# Mutating a minibinder against cytochrome c6

The target is cytochrome c6 from Methylococcales.

Target sequence: MKKIISVVSLTLIGFTSYSMAADADKGEKIFTANCTGCHAKGMNHIAEGKSLSQEDLKINNRHSSAAIVDLITNGKSPMPAFGKSGAISTSDIENVAAYVLKKADAGW

Starting binder sequence: SRRDRREAKRLLQQIHYYRALVKNGKATPRDIRRLKRLLRRLRRVVRRMRRKERNPRSRESLQEVIEWINRVLAQL

Here is the predicted structure of the unmutated complex.
């Protein structure tokens, strides 16, 4: 009984693979180090209409985790390809995307 | 201004290139000196942009960019 429950509990604890879920707090640190030069406070001082506000993300079809991950990975001039270059890991790109969405939906 | 935005764009593209070299352990001492020069130049441009900016939120954002530049410089 206890050994069977422990195996089931270990299996549920083994669902730490669910901890693959993006972490917005880690995303904030990566954003601060890599993205603030262009996107401080979610703005874009280089290209008008390309801010990280919820409105601009929706207008530009980037209001999803997948769309933001794709943008950070592949870049779009003048934004570098942080993922393709290896400057930011895949998991940290997911973390940044979660942070950006959280901040955008909160109004930065 | 449009001129300031173009200069900032050009500087940021170069800065990102050299920062990637640093992150990958491939930056030479000459590369680091060039990165510092680019960051100091960007700081001058962003300070000028901030002086001209009337929108309080935009001024605050530009101030955060300046602080970011200072932190990056301090780490080099």
């Amino acid at each position: 009984m206890k050994k069977i429950i422990s195996v089931v509990s270990l299996t549920l604890i083994g669902f730490t693979s669910y901890s693959m879920a993006a972490d917005a707090d880690k995303g904030e640190k990566i954003f601060t180090a890599n993205c603030t030069g262009c996107h401080a406070k979610g703005m874009n001082h280089i290209a008008e209409g390309k801010s990280l506000s919820q409105e601009d993300l929706k207008i530009n079809n980037r209001h999803s985790s997948a769309a933001i991950v794709d943008l950070i990975t592949n870049g779009k001039s003048p934004m570098p390809a942080f993922g393709k270059s290896g400057a930011i890991s895949t998991s940290d790109i997911e973390n940044v995307a979660a942070y950006v969405l959280k901040k955008a939906d909160a109004g930065w | 201004s449009r001129r300031d935005r173009r200069e900032a764009k050009r500087l940021l593209q170069q800065i990102h290139y050299y920062r990637a070299l640093v992150k990958n352990g491939k930056a030479t001492p000459r590369d680091i000196r060039r990165l510092k020069r680019l960051l100091r130049r960007l700081r001058r441009v962003v300070r000028r942009m901030r002086r001209k900016e009337r929108n309080p939120r935009s001024r605050e954002s530009l101030q955060e960019v300046i602080e970011w530049i200072n932190r990056v410089l301090a780490q080099l």

All structures and outcomes here are computed predictions, and none has been tested by experiment.

## Trial 1: L12F and R71I

Problem: Are L12F and R71I predicted to favour binding or disfavour it, compared with the starting design?

Solution: They favour it. In binder helix 1, Phe12 keeps leucine's contacts with target Cys38 and Ile46 and adds Gly37, where the lack of a side chain may leave room for a flat ring. In helix 3, Ile71 gives up arginine's faint contact with target Thr32. Both mutations enter the template, the best design so far, on which each trial builds.

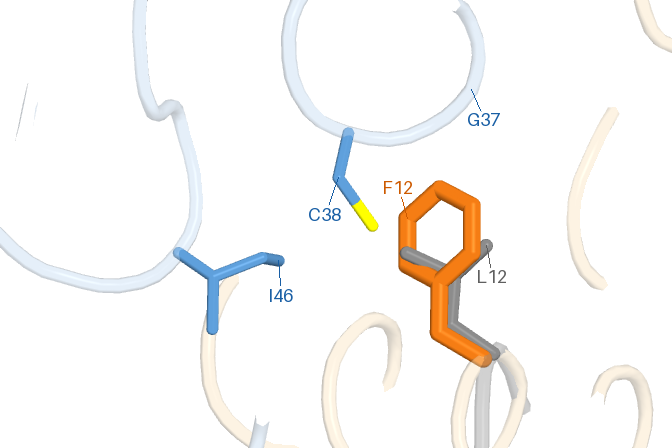
L12F beside target Gly37, Cys38 and Ile46, with the old side chain gray, the new one orange and target residues blue. In every panel, a dashed line is a polar contact in that particular model; some don't hold up in repeat predictions, and the text doesn't count them.

## Trial 2: L62K and V65I

Problem: Would L62K and V65I make the modelled binding worse or better?

Solution: Worse, so the template stands. In helix 3, Lys62 adds a hydrogen bond to leucine's contact with target His45, and Ile65 reaches target Ala40 as well as Gly37. These gains do not explain the loss, though partly burying a charged lysine could be costly.

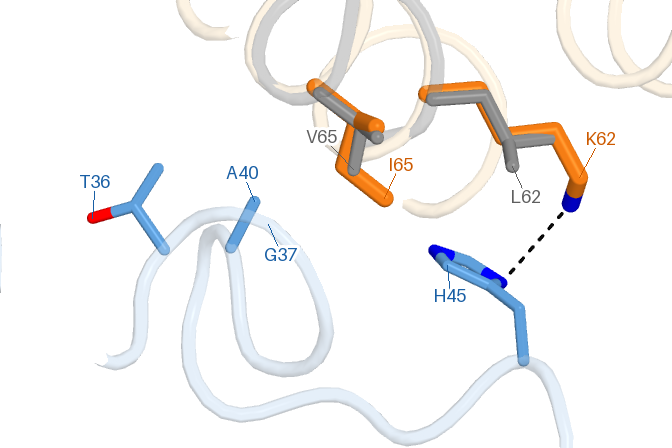
V65I and L62K near target Gly37, Ala40 and His45.

## Trial 3: F12L, R57L, S58E and E64D

Problem: Any predicted binding penalty from F12L, R57L, S58E and E64D?

Solution: Yes, a penalty, and none is kept. In helix 3, the shorter Asp64 retains the salt bridge to target Lys41 but loses Thr36 and Ala40. Leu57 forfeits arginine's hydrogen bond to the target's Gly107 backbone. These losses may outweigh Glu58's closer contact with target Met43. Leu12 touches the same residues as phenylalanine.

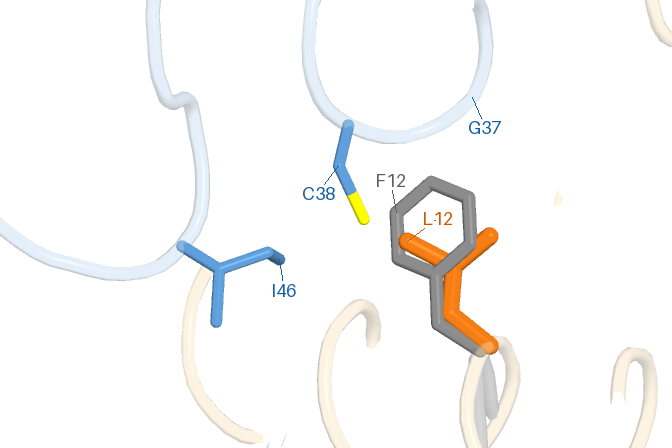
F12L beside target Gly37, Cys38 and Ile46.

## Trial 4: S61F and L62F

Problem: Is the variant with S61F and L62F predicted to bind worse than the template?

Solution: Yes, far worse, and it is dropped. In helix 3, Ser61 hydrogen-bonds to the target's Ala40 backbone and to His45, which Leu62 also touches. Two phenylalanines remove that hydroxyl and probably crowd the site, but the variant cannot be placed reliably, so its contacts are unknown.

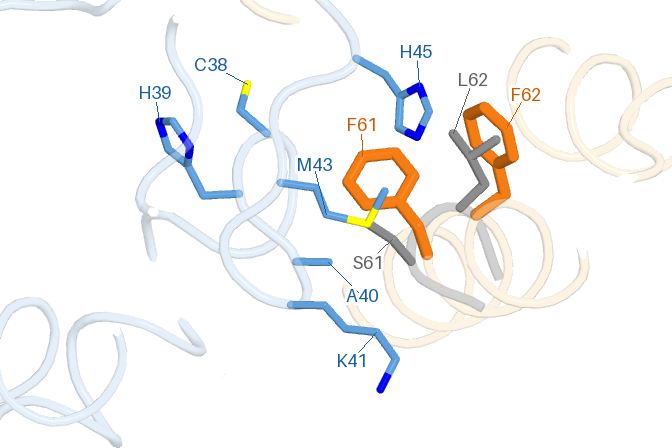
S61F and L62F with target Ala40, Lys41, Met43 and His45.

## Trial 5: K23A, R34E, L42F and I71R

Problem: In the model, do K23A, R34E, L42F and I71R tighten or loosen the complex?

Solution: They tighten it, and all join the template. In helix 1, Ala23 rests against target Ala87, which lysine only grazed, while binder His16 and Asn24 gain hydrogen bonds to target Ser85. Binder Phe12 trades target Ile46 for Pro80, suggesting that the helix settles differently. In helix 2, position 34 stays off the interface and Phe42 brushes target Gly37; the restored Arg71 brushes target Thr32. No single mutation can take the credit.

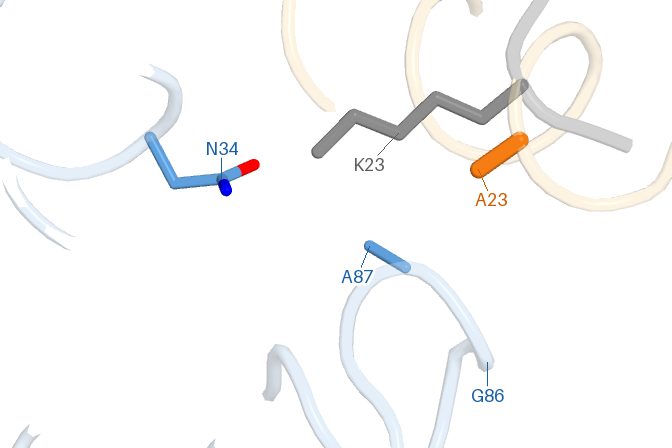
K23A near target Asn34, Gly86 and Ala87.

## Trial 6: F12W and W68Y

Problem: Do F12W and W68Y favour or disfavour predicted binding?

Solution: They strongly disfavour it and are discarded. In helix 3, Trp68 hydrogen-bonds to the target backbone at Thr32 and Ala33, whereas Tyr68 bonds only to Ala33. Trp12 keeps phenylalanine's partners. The lost bond, the extra bulk at position 12, or both may be responsible.

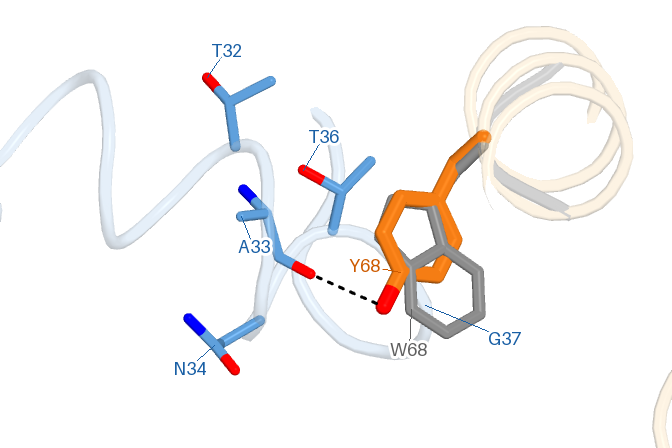
W68Y beside target Thr32, Ala33, Thr36 and Gly37.

## Trial 7: F12K and R19V

Problem: Would F12K and R19V be expected to make binding worse or better?

Solution: Far worse, and neither is kept. The model finds no dependable arrangement for the complex. Plausibly, helix 1 suffers from a charge where Phe12 lay against target Gly37, Cys38 and Pro80, and from losing Arg19's hydrogen bond to the target's Ala33 backbone.

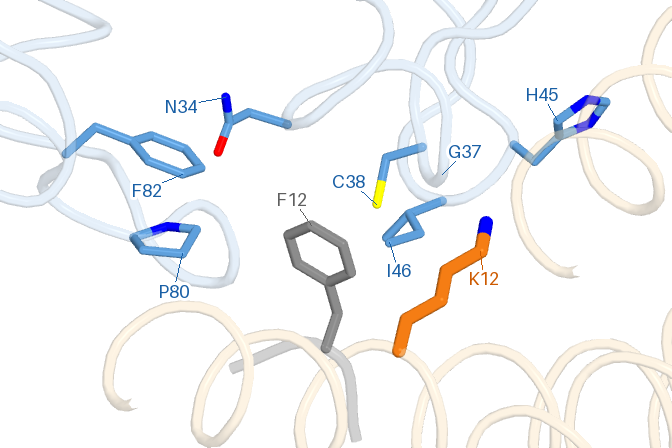
F12K with target Gly37, Cys38, Ile46 and Pro80.

## Trial 8: A8Y, R30K, S61A and L62F

Problem: Any computed binding penalty from A8Y, R30K, S61A and L62F?

Solution: Yes, a large one, so the template stays. Ala61 still touches target Ala40 and Lys41 but lacks serine's hydrogen bonds, a likely cost. In helix 1, Tyr8 reaches further than alanine and bonds to the target's Gly37 backbone, without rescuing the variant. Phe62 remains against target His45, and position 30 in helix 2 stays off the interface.

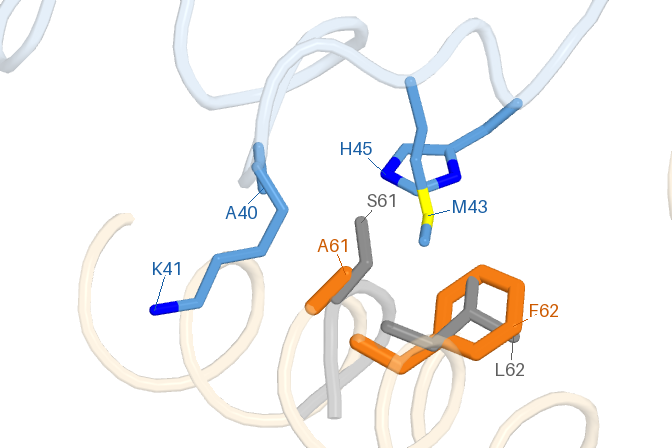
S61A and L62F near target Ala40, Lys41, Met43 and His45.

## Trial 9: R19L and N24K

Problem: Is the variant with R19L and N24K a worse predicted binder than the template?

Solution: Yes, much worse, and it is set aside. In helix 1, Lys24 preserves asparagine's bond to the target's Ser85 backbone and also touches Gly86. Leu19 loses arginine's bond to target Ala33 and finds no lasting partner, making it the likelier cause.

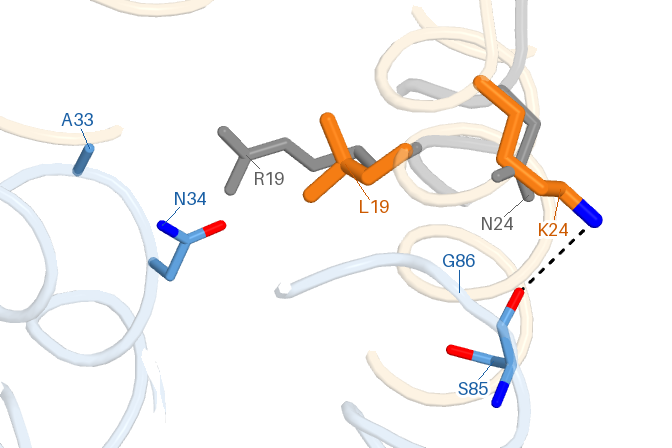
N24K and R19L near target Ala33, Asn34, Ser85 and Gly86.

## Trial 10: F12Y and S61E

Problem: Do F12Y and S61E tighten or loosen the modelled complex?

Solution: They loosen it greatly and are dropped. The binder's placement is too uncertain to read contacts. Glutamate may be too long for Ser61's niche between target Ala40 and His45, and Tyr12 may bring an unsatisfied hydroxyl to the surface around target Cys38 and Pro80.

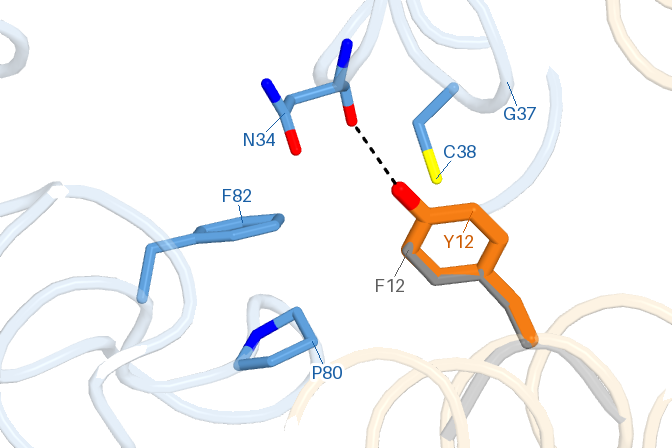
F12Y with target Gly37, Cys38, Pro80 and Phe82.

## Trial 11: R19W and S58K

Problem: Are R19W and S58K expected to favour binding or disfavour it?

Solution: They favour it, and both enter the template. In helix 1, Trp19 exchanges arginine's bond to the target's Ala33 backbone for one to Asn34; unlike leucine or valine, its side chain can still donate a hydrogen bond. In helix 3, the long Lys58 lies against target Met43, which serine scarcely reached. Either change could supply the gain.

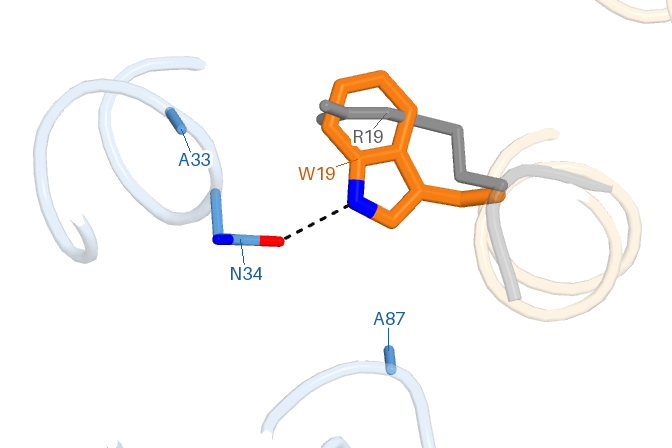
R19W beside target Ala33, Asn34 and Ala87.

## Trial 12: N24S and E64G

Problem: Would N24S and E64G make predicted binding worse or better?

Solution: Worse, so neither is carried forward. Ser24 loses asparagine's hold on target Ser85 and Gly86. Gly64 gives up the salt bridge to target Lys41 and most contact with Thr36 and Ala40, and may destabilize helix 3. Binder Glu60 pairs with target Lys41 instead, apparently without making up the difference.

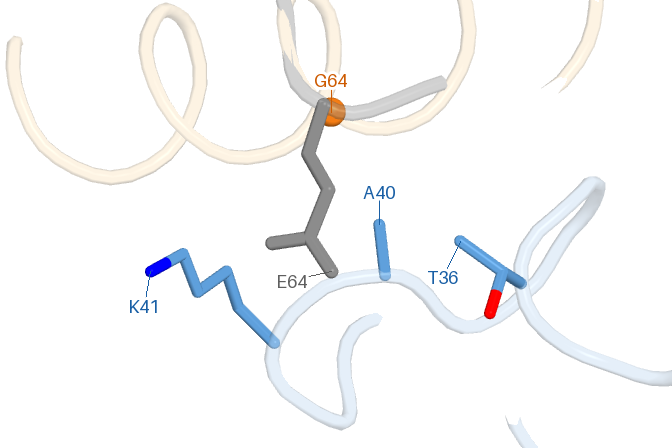
E64G near target Thr36, Ala40 and Lys41.

## Trial 13: W19M and K58E

Problem: Any modelled binding penalty from W19M and K58E?

Solution: Yes, a heavy one, and the template is unchanged. Met19 loses tryptophan's hydrogen bond to target Asn34 and only skims Ala33, again suggesting that a donor matters here. Glu58 still meets target Met43, so the contacts do not reveal what reversing its charge does.

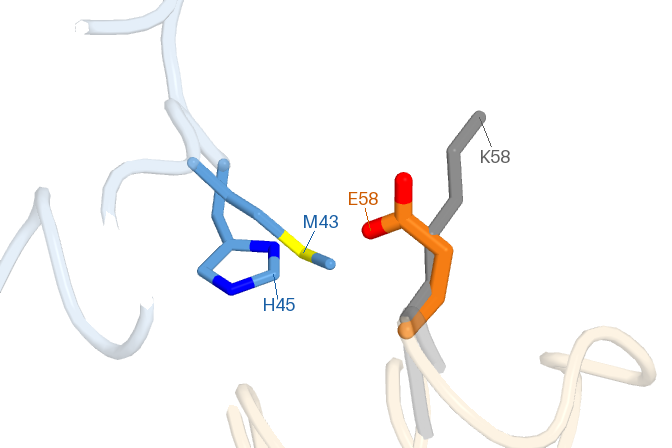
K58E beside target Met43 and His45.

## Trial 14: R5K, A23K, R50K and K58V

Problem: Is the variant with R5K, A23K, R50K and K58V expected to bind worse than the template?

Solution: Yes, it is worse and is discarded. Early in helix 1, Lys5 keeps the charge but loses arginine's salt bridge to target Glu48, perhaps through shorter reach. Binder Met49 also leaves target His45. Lys23 and Val58 maintain contact with target Ala87 and Met43 respectively, while position 50 in helix 2 has no regular partner either way.

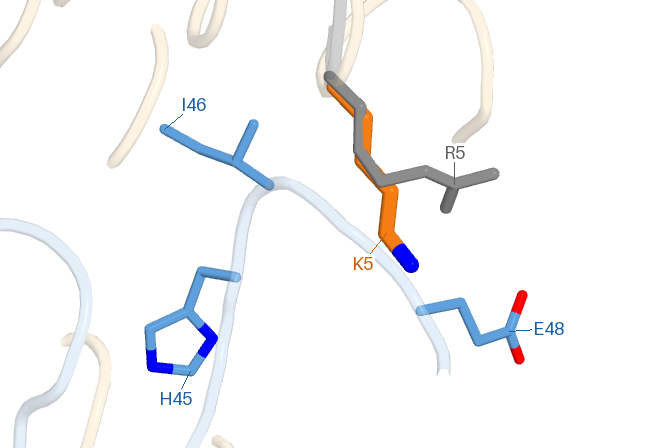
R5K near target His45, Ile46 and Glu48.

## Trial 15: A8W and L62Y

Problem: In the model, do A8W and L62Y tighten or loosen the complex?

Solution: They loosen it, so the template stands. Where alanine grazed target Ile46, Trp8 covers Cys38, His45 and Ile46. Tyr62 stays on target His45, but binder Met49 loses contact with it. Two larger rings may crowd this histidine.

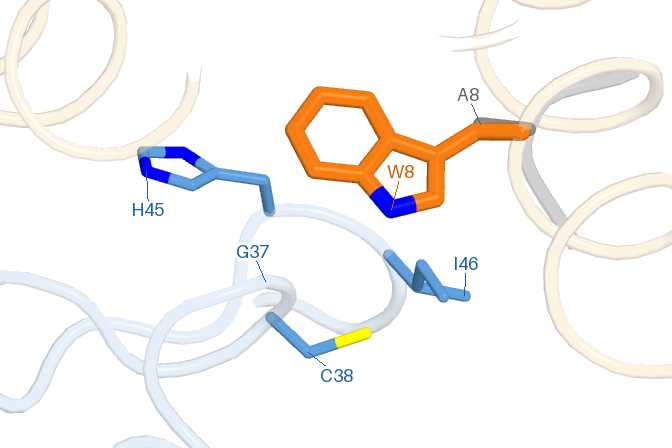
A8W beside target Cys38, His45 and Ile46.

## Trial 16: H16V and S61Q

Problem: Do H16V and S61Q favour or disfavour computed binding?

Solution: They sharply disfavour it and are not kept. No trustworthy bound structure emerges. In helix 1, His16 lies against target Pro80 and Phe82 and hydrogen-bonds to Ser85, a bond valine cannot supply. Glutamine probably overfills Ser61's niche.

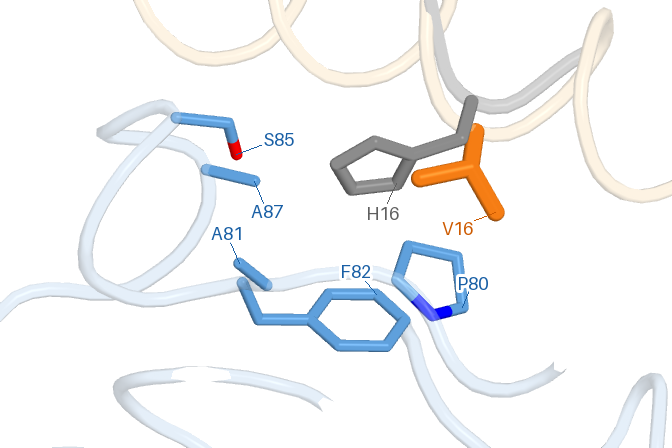
H16V, with the variant laid onto the earlier design's pose, near target Pro80, Phe82 and Ser85.

## Trial 17: K9R and E60M

Problem: Would K9R and E60M make the modelled binding worse or better?

Solution: Neither, it seems, and the template stays. In helix 1, Arg9 touches target Ile46 and Pro78 as lysine did. In helix 3, Met60 touches target Lys41 as glutamate did. These contacts may depend mainly on the side chains' hydrocarbon stems.

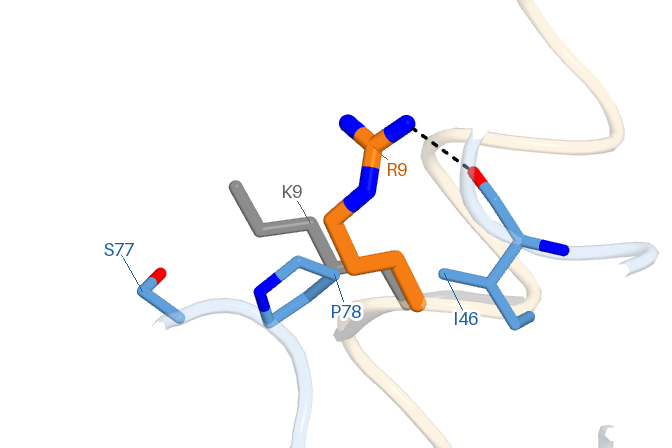
K9R near target Ile46, Ser77 and Pro78.

## Trial 18: A23M, N24S, E60D and E64R

Problem: Any predicted binding penalty from A23M, N24S, E60D and E64R?

Solution: Yes, a large one, and all are dropped. Arg64 replaces a salt bridge with a positive charge next to target Lys41, probably repelling it even though Asp60 now pairs with that lysine. Ser24 again loses the bond to target Ser85, while Met23 keeps alanine's contact with target Ala87.

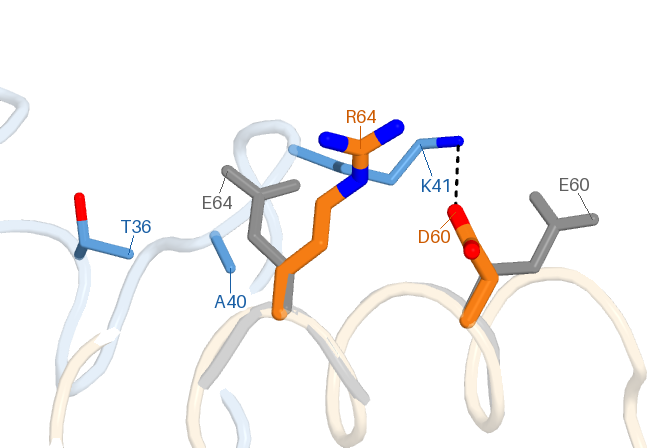
E64R and E60D beside target Thr36, Ala40 and Lys41.

## Trial 19: F42N, E60D, L62H and E64W

Problem: Is the variant with F42N, E60D, L62H and E64W predicted to bind worse than the template?

Solution: Yes, far worse, so it is set aside. Trp64 touches target Lys41 but loses the salt bridge and the contacts with Thr36 and Ala40. Asn42 loses a faint contact with target Gly37 and may weaken the binder's own packing. Asp60's new salt bridge to target Lys41 and His62's new hydrogen bond to target His45 apparently cannot compensate.

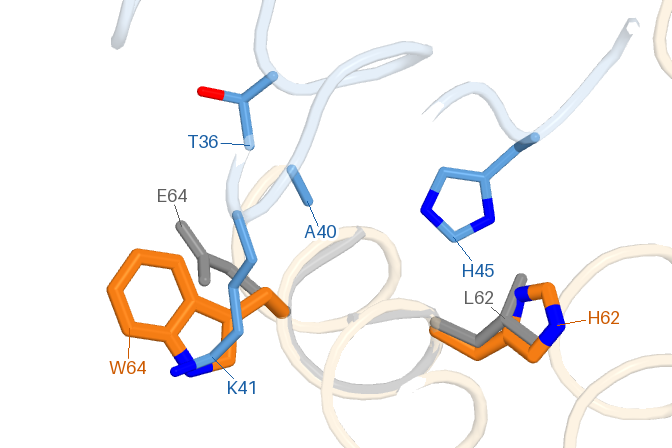
E64W and L62H near target Thr36, Ala40, Lys41 and His45.

## The final design

The best design comes from trial 11 and is predicted to bind far better than the start. It carries L12F, R19W, K23A, R34E, L42F and S58K, with position 71 back to arginine.

Final sequence: SRRDRREAKRLFQQIHYYWALVANGKATPRDIRELKRLLRRFRRVVRRMRRKERNPRKRESLQEVIEWINRVLAQL

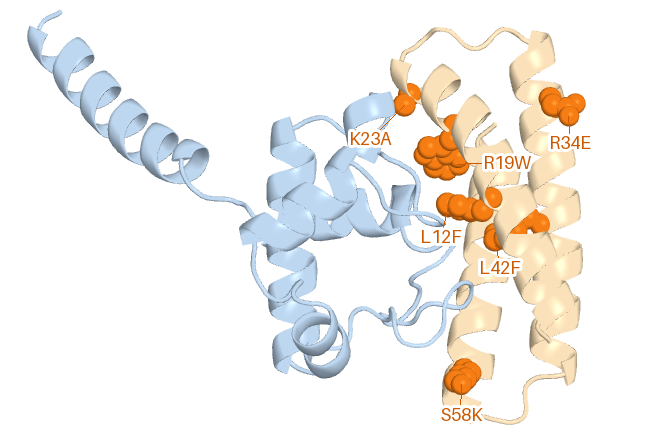
The final complex, with the target pale blue, the binder pale orange and side chains that differ from the start as orange spheres.

## What does this target want from a binder?

Every trial combines mutations, so preferences at single positions are inferred.

On binder helix 1, the predictions favour phenylalanine at 12 against target Cys38 and Pro80, and histidine at 16 against target Pro80, Phe82 and Ser85. They favour a large hydrogen-bond donor at 19, such as tryptophan reaching target Asn34. A small Ala23 suits target Ala87, Asn24 bonds to the target's Ser85 backbone, and Arg5 pairs with target Glu48.

On helix 3, they favour a small hydroxyl side chain, Ser61, between target Ala40 and His45, with leucine beside it at 62. Glu64 offers both the charge for target Lys41 and the length to reach Thr36 and Ala40. Trp68 bonds to the target backbone at Thr32 and Ala33, and Lys58 lies along target Met43.

The predictions disfavour variants that replace Ser61, Phe12 or Glu64, remove the donor at 19, or add rings at 8 or 62 around target His45. Extra contacts alone are a poor guide, since several variants gain them and are still predicted to bind more weakly.